The target is a hydrogenase maturation protease from Actinomycetes.

Target sequence: MKILVAGVGNVFLSDDGFGVAVVKRLADADLPDDVTVADFGIRGIHLAYELTGGAYDSVILVDAVSRHSPPGTLYVLKPLTSGCAASFVDAHDMTPEMVLALAGTLGGETGRVLLVGCEPADISPGMELSAPVAEAVDAAAELVLELIDQQIATALAPASHEEEPAW

Starting binder sequence: SPLEDDLKLIRENFKRFHREGGKLSPYKFPYRPQLGDALIAILKVFQRNGGNFDEELTRKILKYYGLSDKQIDRIVEVLKEVVAEVQ

Predicted starting complex, target first:
């Protein structure tokens, strides 16, 4: 089972650095060998090519996402690719949906895709996360670890395996 | 020198960014990938600041990408010049 955890966002626009902060936190975690954690930052095109060239069974994107909730609110979302056209408007300001749409246009298959989002408070120029977003980073990292474990357990669970999996 | 070649590309990219209303595509980037990433970040900050150059943050961005203080001084000098040219 190959899993990519990709942090995206601009660390120089305050809370837009959330995804990068989470994957930096995960870099110290004890992860299975088939899990790749990577900081893509603002390189949406590079991420799209990674998705086309890598045979990942599952992808977890981590990014700041506004859904008009209180700042620091965490989300687990399934990004929609069929409604988003890959646009060349600004290749360095791509949403996760635009990255996935570009990867699909390039012939990539990603399997299951999840987006772990956090509601931003502040996306003005700056290199620090706001208090509510900074406080959410550890919880977001734990949420990503739980999602990884769930995906591995689903892939390995035989129909008759009754008791507690070791994973 | 490799730095002076990259500085020519920085001027070109900044002028293109300004001329094209804040879009970076199509674009040319410096030979050194870390300087390319830094320039993208600097241009996005410039755009978010309504076209106002933030030297302090720009220096922090360049330091984040591992440039030396001497390289940062030279790059900031060029950026200040090109900002003045487009305003």
């Amino acid at each position: 089972m190959k899993i990519l955890v990709a942090g995206v966002g601009n660390v120089f626009l305050s809370d837009d650095g959330f995804g990068v902060a989470v994957v930096k936190r995960l870099a110290d975690a004890d992860l299975p060998d088939d899990v790749t954690v990577a900081d893509f930052g603002i390189r949406g095109i590079h991420l799209a090519y990674e998705l086309t060239g890598g045979a990942y069974d599952s992808v977890i994107l981590v990014d700041a996402v506004s859904r008009h909730s209180p700042p620091g609110t965490l989300y687990v979302l399934k990004p929609l690719t069929s409604g988003c056209a890959a646009s060349f408007v600004d290749a360095h300001d791509m949403t996760p949906e635009m990255v996935l749409a570009l990867a699909g246009t390039l012939g990539g298959e990603t399997g299951r895709v999840l987006l772990v989002g956090c509601e931003p408070a502040d996306i003005s120029p700056g290199m620090e996360l706001s208090a509510p977003v900074a406080e959410a980073v550890d919880a977001a990292a734990e949420l990503v670890l739980e999602l990884i474990d769930q995906q591995i357990a689903t892939a390995l669970a035989p129909a008759s395996h009754e008791e507690e999996p070791a994973w | 020198s490799p730095l002076e070649d990259d500085l020519k590309l920085i001027r070109e990219n900044f002028k293109r960014f300004h001329r094209e209303g804040g879009k970076l595509s199509p674009y040319k980037f410096p030979y050194r990938p870390q300087l390319g990433d830094a320039l993208i970040a600097i241009l996005k900050v410039f755009q978010r600041n309504g076209g106002n150059f933030d030297e302090e943050l720009t220096r922090k961005i360049l330091k984040y990408y591992g440039l030396s203080d001497k390289q940062i001084d030279r790059i900031v000098e060029v950026l200040k010049e090109v900002v003045a040219e487009v305003q």

Every structure and every effect on binding described here comes from computation, not from experiment.

## Mutant 1

Q: What happens when the binder's second helix receives K to R at position 44?

A: Predicted binding is essentially unchanged. K44 lies against target H92 and hydrogen-bonds to its backbone, whereas arginine only grazes target N10 and D93. Binder D37 gains contact with target R43, which may offset the loss. The parent sequence keeps lysine.

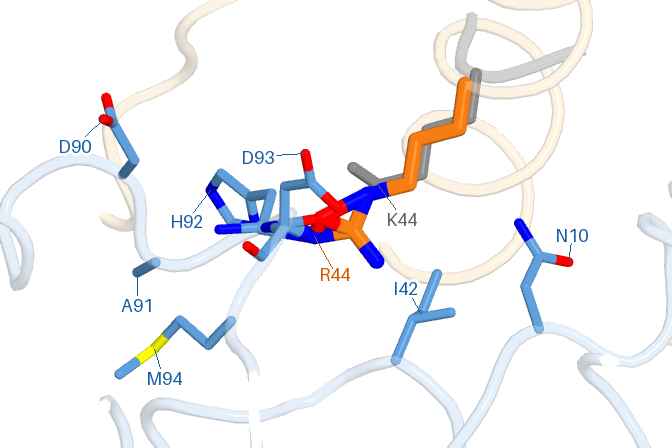
K to R at position 44 near target N10, H92 and D93, with the old side chain gray, the new one orange and target residues blue. Throughout, dashed lines are the polar contacts of just the one model drawn; the description keeps to bonds found in a majority of the models.

## Mutant 2

Q: What does Y to L at position 64, in the third helix, do?

A: The modelled interface deteriorates. Y64 rests against target V11, F12 and M127 and hydrogen-bonds to target K24. Leucine has neither the broad ring nor the hydroxyl, a plausible cause, although this mutant cannot be placed reliably on the target. Tyrosine stays.

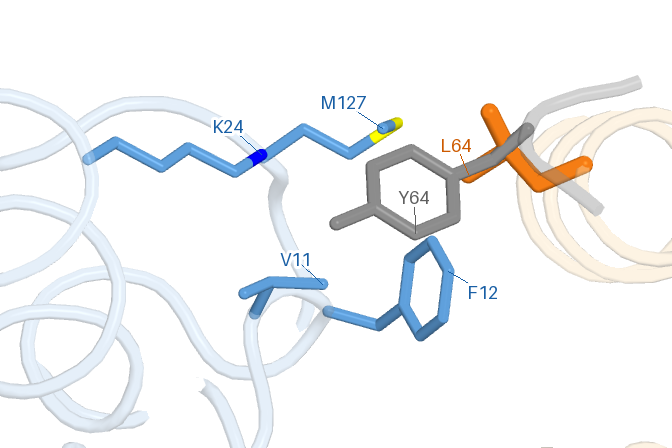
Y to L at position 64, with target V11, F12, K24 and M127.

## Mutant 3

Q: How does I to T at position 40, in the second helix, fare?

A: Predicted binding is stronger. Both side chains meet target I42 and H92, so their partners do not explain the gain. Binder D37 picks up contact with target R43, but that also happens in mutant 1 without benefit. Perhaps a smaller, more polar residue sits more easily beside the histidine. T40 enters the parent sequence.

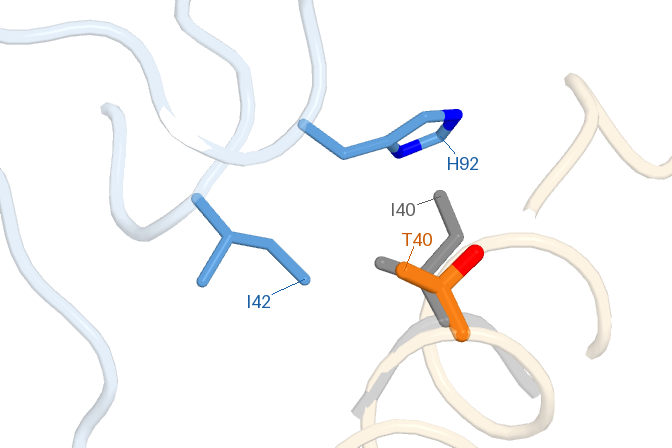
I to T at position 40, with target I42 and H92.

## Mutant 4

Q: What follows from K to Q at position 44 together with I to A at position 61?

A: The predicted effect is strongly positive. Glutamine keeps the hydrogen bond to the backbone of target H92 and adds bonds to N10 and D93; its amide can both donate and accept. In the third helix, A61 still touches target F12.

Nearby, the backbone of binder A41 now hydrogen-bonds to target N10, and binder V45 reaches target F12 and L13. The smaller side chains may let the binder settle closer, though their contributions cannot be separated. Both changes are carried forward.

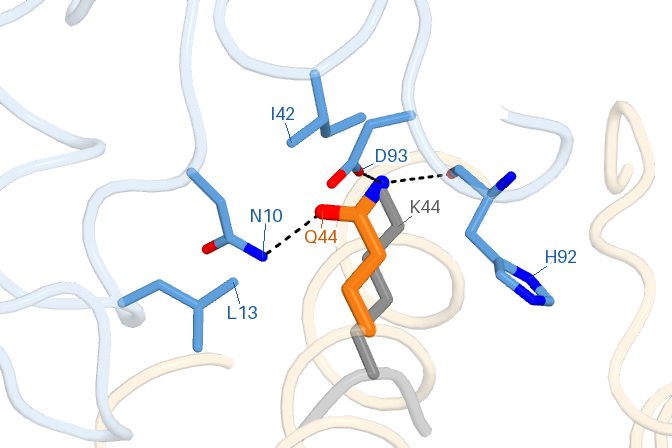
K to Q at position 44, with target N10, H92 and D93.

## Mutant 5

Q: What about L to F at position 3, in the first helix, with S to Y at loop position 25?

A: Predicted binding is much weaker. Position 3 makes no lasting target contact before or after. Y25 gains a backbone hydrogen bond to target H92, while binder R48 loses its packing against target I123. These shifts do not clearly explain the drop or single out either change. The pair is discarded.

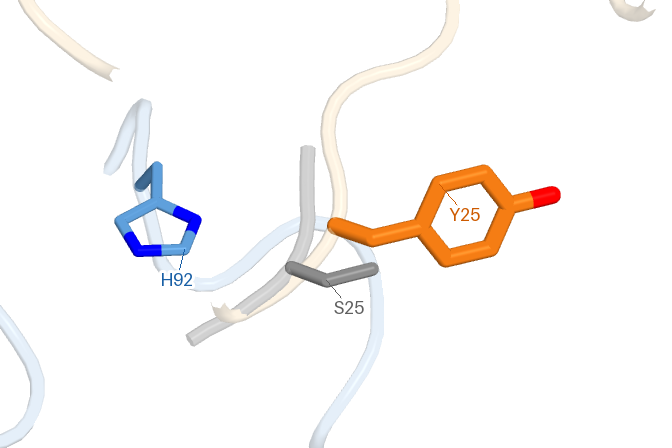
S to Y at position 25, with target H92.

## Mutant 6

Q: How does the second helix take N to Y at position 49?

A: The modelled interface deteriorates sharply. N49 touches only target P125, whereas tyrosine spreads over L13, S124 and P125 and hydrogen-bonds to the backbone of I123. Elsewhere, binder K28 meets target H46, and binder D37 leaves target I42. The bulky ring may shift the whole binder, so extra contact need not mean a better fit. Asparagine remains.

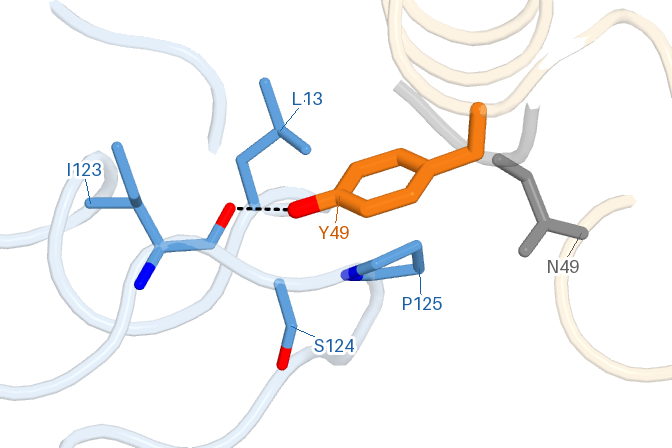
N to Y at position 49, with target L13, I123, S124 and P125.

## Mutant 7

Q: Suppose E to D at position 4 accompanies T to I at position 40?

A: The predicted effect is strongly negative. Position 4, in the first helix, stays clear of the target. T40 in this parent touches only target I42, while isoleucine also reaches H92. Since mutant 3 favors threonine in isolation, the return to isoleucine is the likelier cause. Neither change is kept.

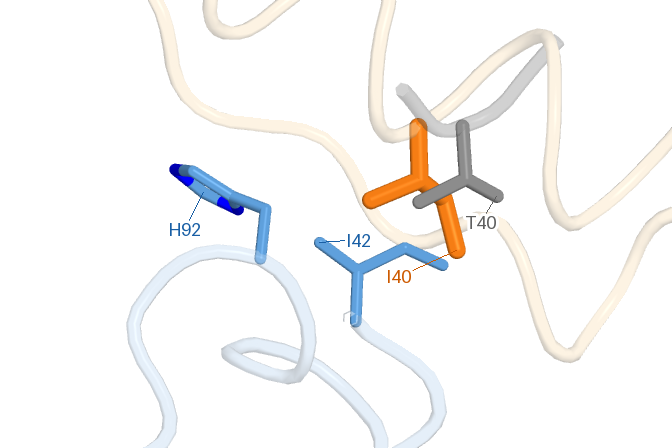
T to I at position 40, with target I42 and H92.

## Mutant 8

Q: What comes of D to E at position 5, in the first helix, with G to F at loop position 51?

A: Predicted binding holds about level. Neither position engages the target before or after, which probably explains the tolerance. Binder R48 loses its packing against target I123 at no evident cost. The parent sequence stands.

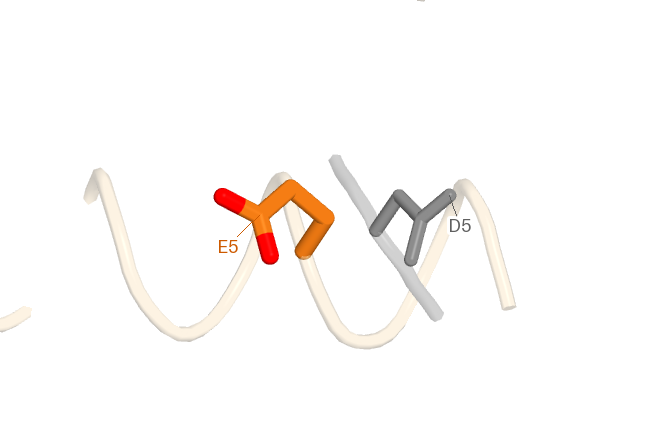
D to E at position 5, with no target residue close enough to be drawn.

## Mutant 9

Q: What results from A to L at position 41, V to H at position 45, L to F at position 57 and Y to Q at position 65?

A: Predicted binding is far weaker, and no dependable arrangement of the complex emerges. All four parent residues, spread over the second and third helices, touch target F12. Enlarging three and replacing the aromatic fourth with an amide probably spoils the fit around that ring, though no single change can be blamed. All are dropped.

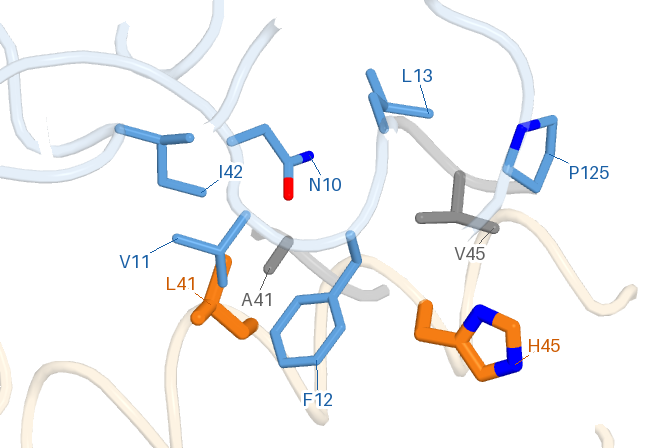
A to L at position 41 and V to H at position 45, with target N10, F12, L13 and P125.

## Mutant 10

Q: What is the effect of L to A at position 57, in the third helix?

A: The modelled interface deteriorates badly. Leucine bridges target F12, P125 and M127, while alanine just brushes P125. This nonpolar patch appears to need a side chain long enough to span it. L57 is retained.

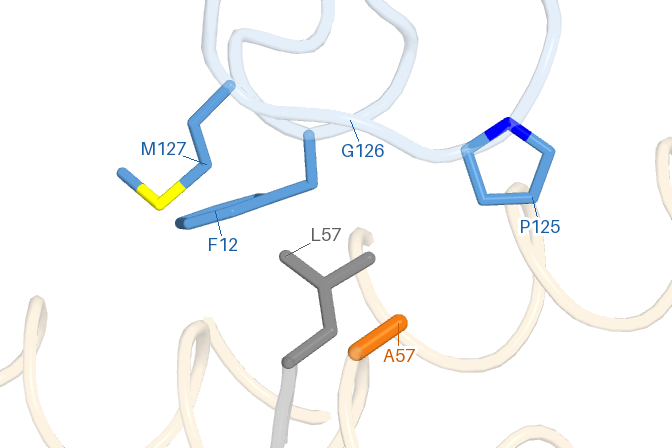
L to A at position 57, with target F12, P125 and M127.

## Mutant 11

Q: How does the binder respond to Q to G at position 44, R to V at position 48, N to D at position 49 and L to M at position 57?

A: The predicted effect is large and negative. Glycine gives up the hydrogen bonds of Q44 and can also destabilize a helix. V48 keeps target L13 but loses I123 and P125. D49 still touches target P125, M57 trades target P125 for G126, and binder F17 gains target H92. The lost hydrogen bonds are a reasonable suspect, but the changes are not separated here. None is adopted.

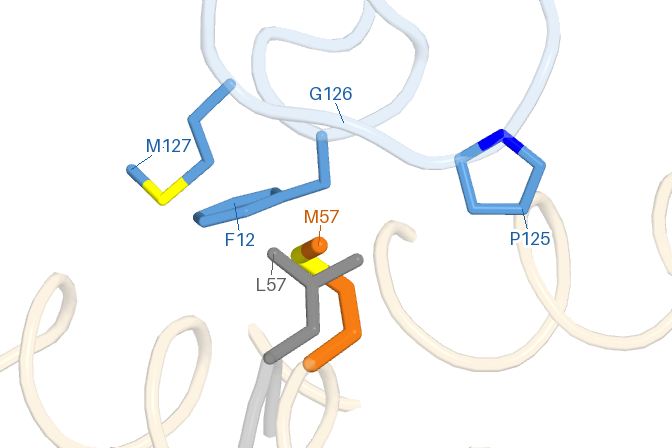
L to M at position 57, with target F12, P125, G126 and M127.

## Mutant 12

Q: Where do E to D at position 20, S to Y at position 25, Q to K at position 47 and R to Q at position 48 lead?

A: The modelled interface improves. Positions 20, 25 and 47 have no persistent target contact before or after. In the second helix, Q48 stays against target L13 and I123 but gives up arginine's contact with P125 and its hydrogen bond to the I123 backbone. The contacts do not explain the gain, and no change earns individual credit. Y25, also present in mutant 5, is evidently tolerable in this setting. All four join the parent sequence.

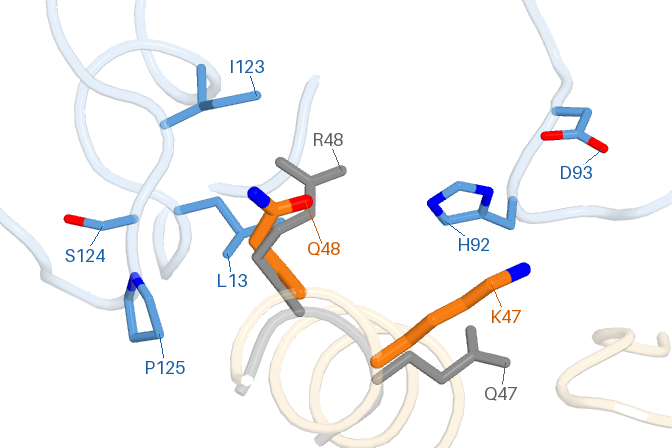
R to Q at position 48 and Q to K at position 47, with target L13, H92, I123 and P125.

## Mutant 13

Q: What happens with K to R at position 23, K to F at position 47, Q to E at position 48 and Y to D at position 64?

A: Predicted binding is much weaker, and the binder's placement becomes uncertain. In the parent, loop residue K23 forms a salt bridge with target D90, Q48 lies against target L13 and I123, and Y64 covers target V11 and F12. Putting negative charges beside those nonpolar residues is probably costly, and mutant 2 already shows that position 64 is sensitive. The whole set is rejected.

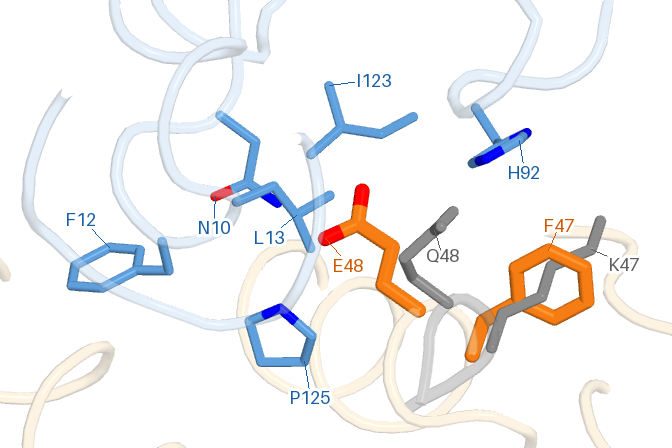
Q to E at position 48 and K to F at position 47, laid onto the parent's pose, with target L13, H92 and I123.

## Mutant 14

Q: What does Q to S at position 44 do alone?

A: The predicted effect is strongly negative. Q44 hydrogen-bonds to target N10, but serine only skims N10 and H92. Binder A41 also loses its backbone bond to N10, and binder D37 and Q48 slip from target I42 and I123 respectively. A new contact between binder L57 and target G126 does not compensate. Polarity without reach seems insufficient, and glutamine stays.

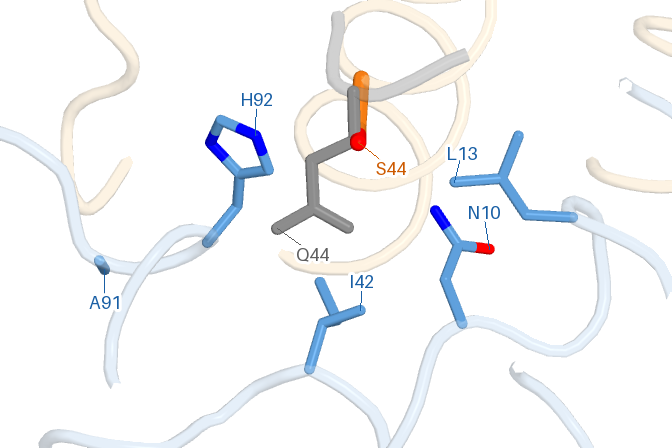
Q to S at position 44, with target N10, A91 and H92.

## Mutant 15

Q: And K to R at position 23 combined with Q to S at position 44?

A: Again, the modelled interface deteriorates steeply. R23 exchanges the salt bridge with target D90 for contact with V89, and serine once more lacks the hydrogen bond to target N10. Serine alone produces a large loss, so arginine's own effect is unclear, beyond offering no rescue. The parent sequence is unchanged.

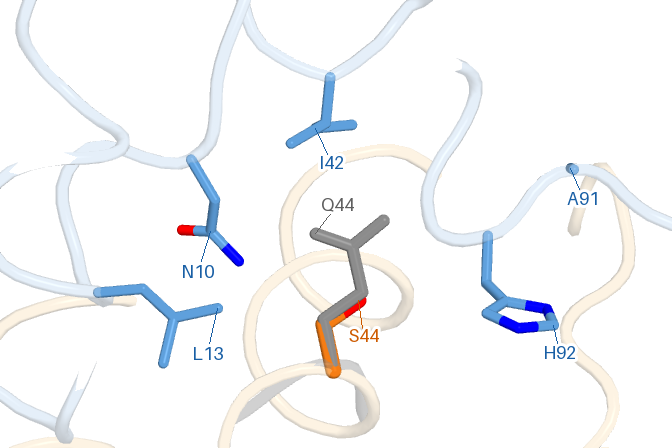
Q to S at position 44, with target N10, I42 and H92.

## What the predictions favor

The best design overall is mutant 12, with a confidently modelled interface and much stronger predicted binding than the start. It carries T40, Q44, A61, D20, Y25, K47 and Q48.

Final binder sequence: SPLEDDLKLIRENFKRFHRDGGKLYPYKFPYRPQLGDALTAILQVFKQNGGNFDEELTRKALKYYGLSDKQIDRIVEVLKEVVAEVQ

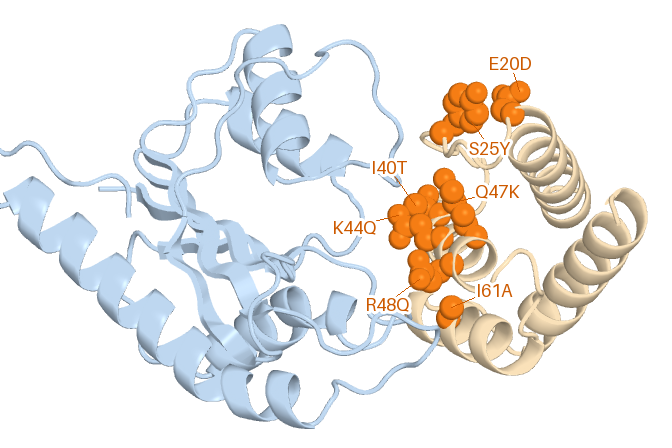
The final complex, with the target pale blue, the binder pale orange and side chains that differ from the start as orange spheres.

The predictions favor a closely fitted, mostly nonpolar surface around target F12. Binder A41, V45 and A61 supply small side chains there, L57 reaches across to target P125 and M127, and Y64 lays an aromatic ring against target V11 and F12. Single changes support leucine over alanine at 57 and tyrosine over leucine at 64; the evidence for the small residues comes only from combined changes.

Beside this patch, the predictions favor polar side chains of suitable length: glutamine at 44 to hydrogen-bond with target N10, threonine at 40 against target I42, and asparagine at 49 by target P125. Binder Q48 and the salt bridge from binder K23 to target D90 belong to the best design, but their separate value is untested.

The predictions argue against very short residues at 44 or 57, isoleucine at 40 and tyrosine at 49. More tentatively, they disfavor added bulk around target F12 and acidic side chains at binder positions 48 and 64.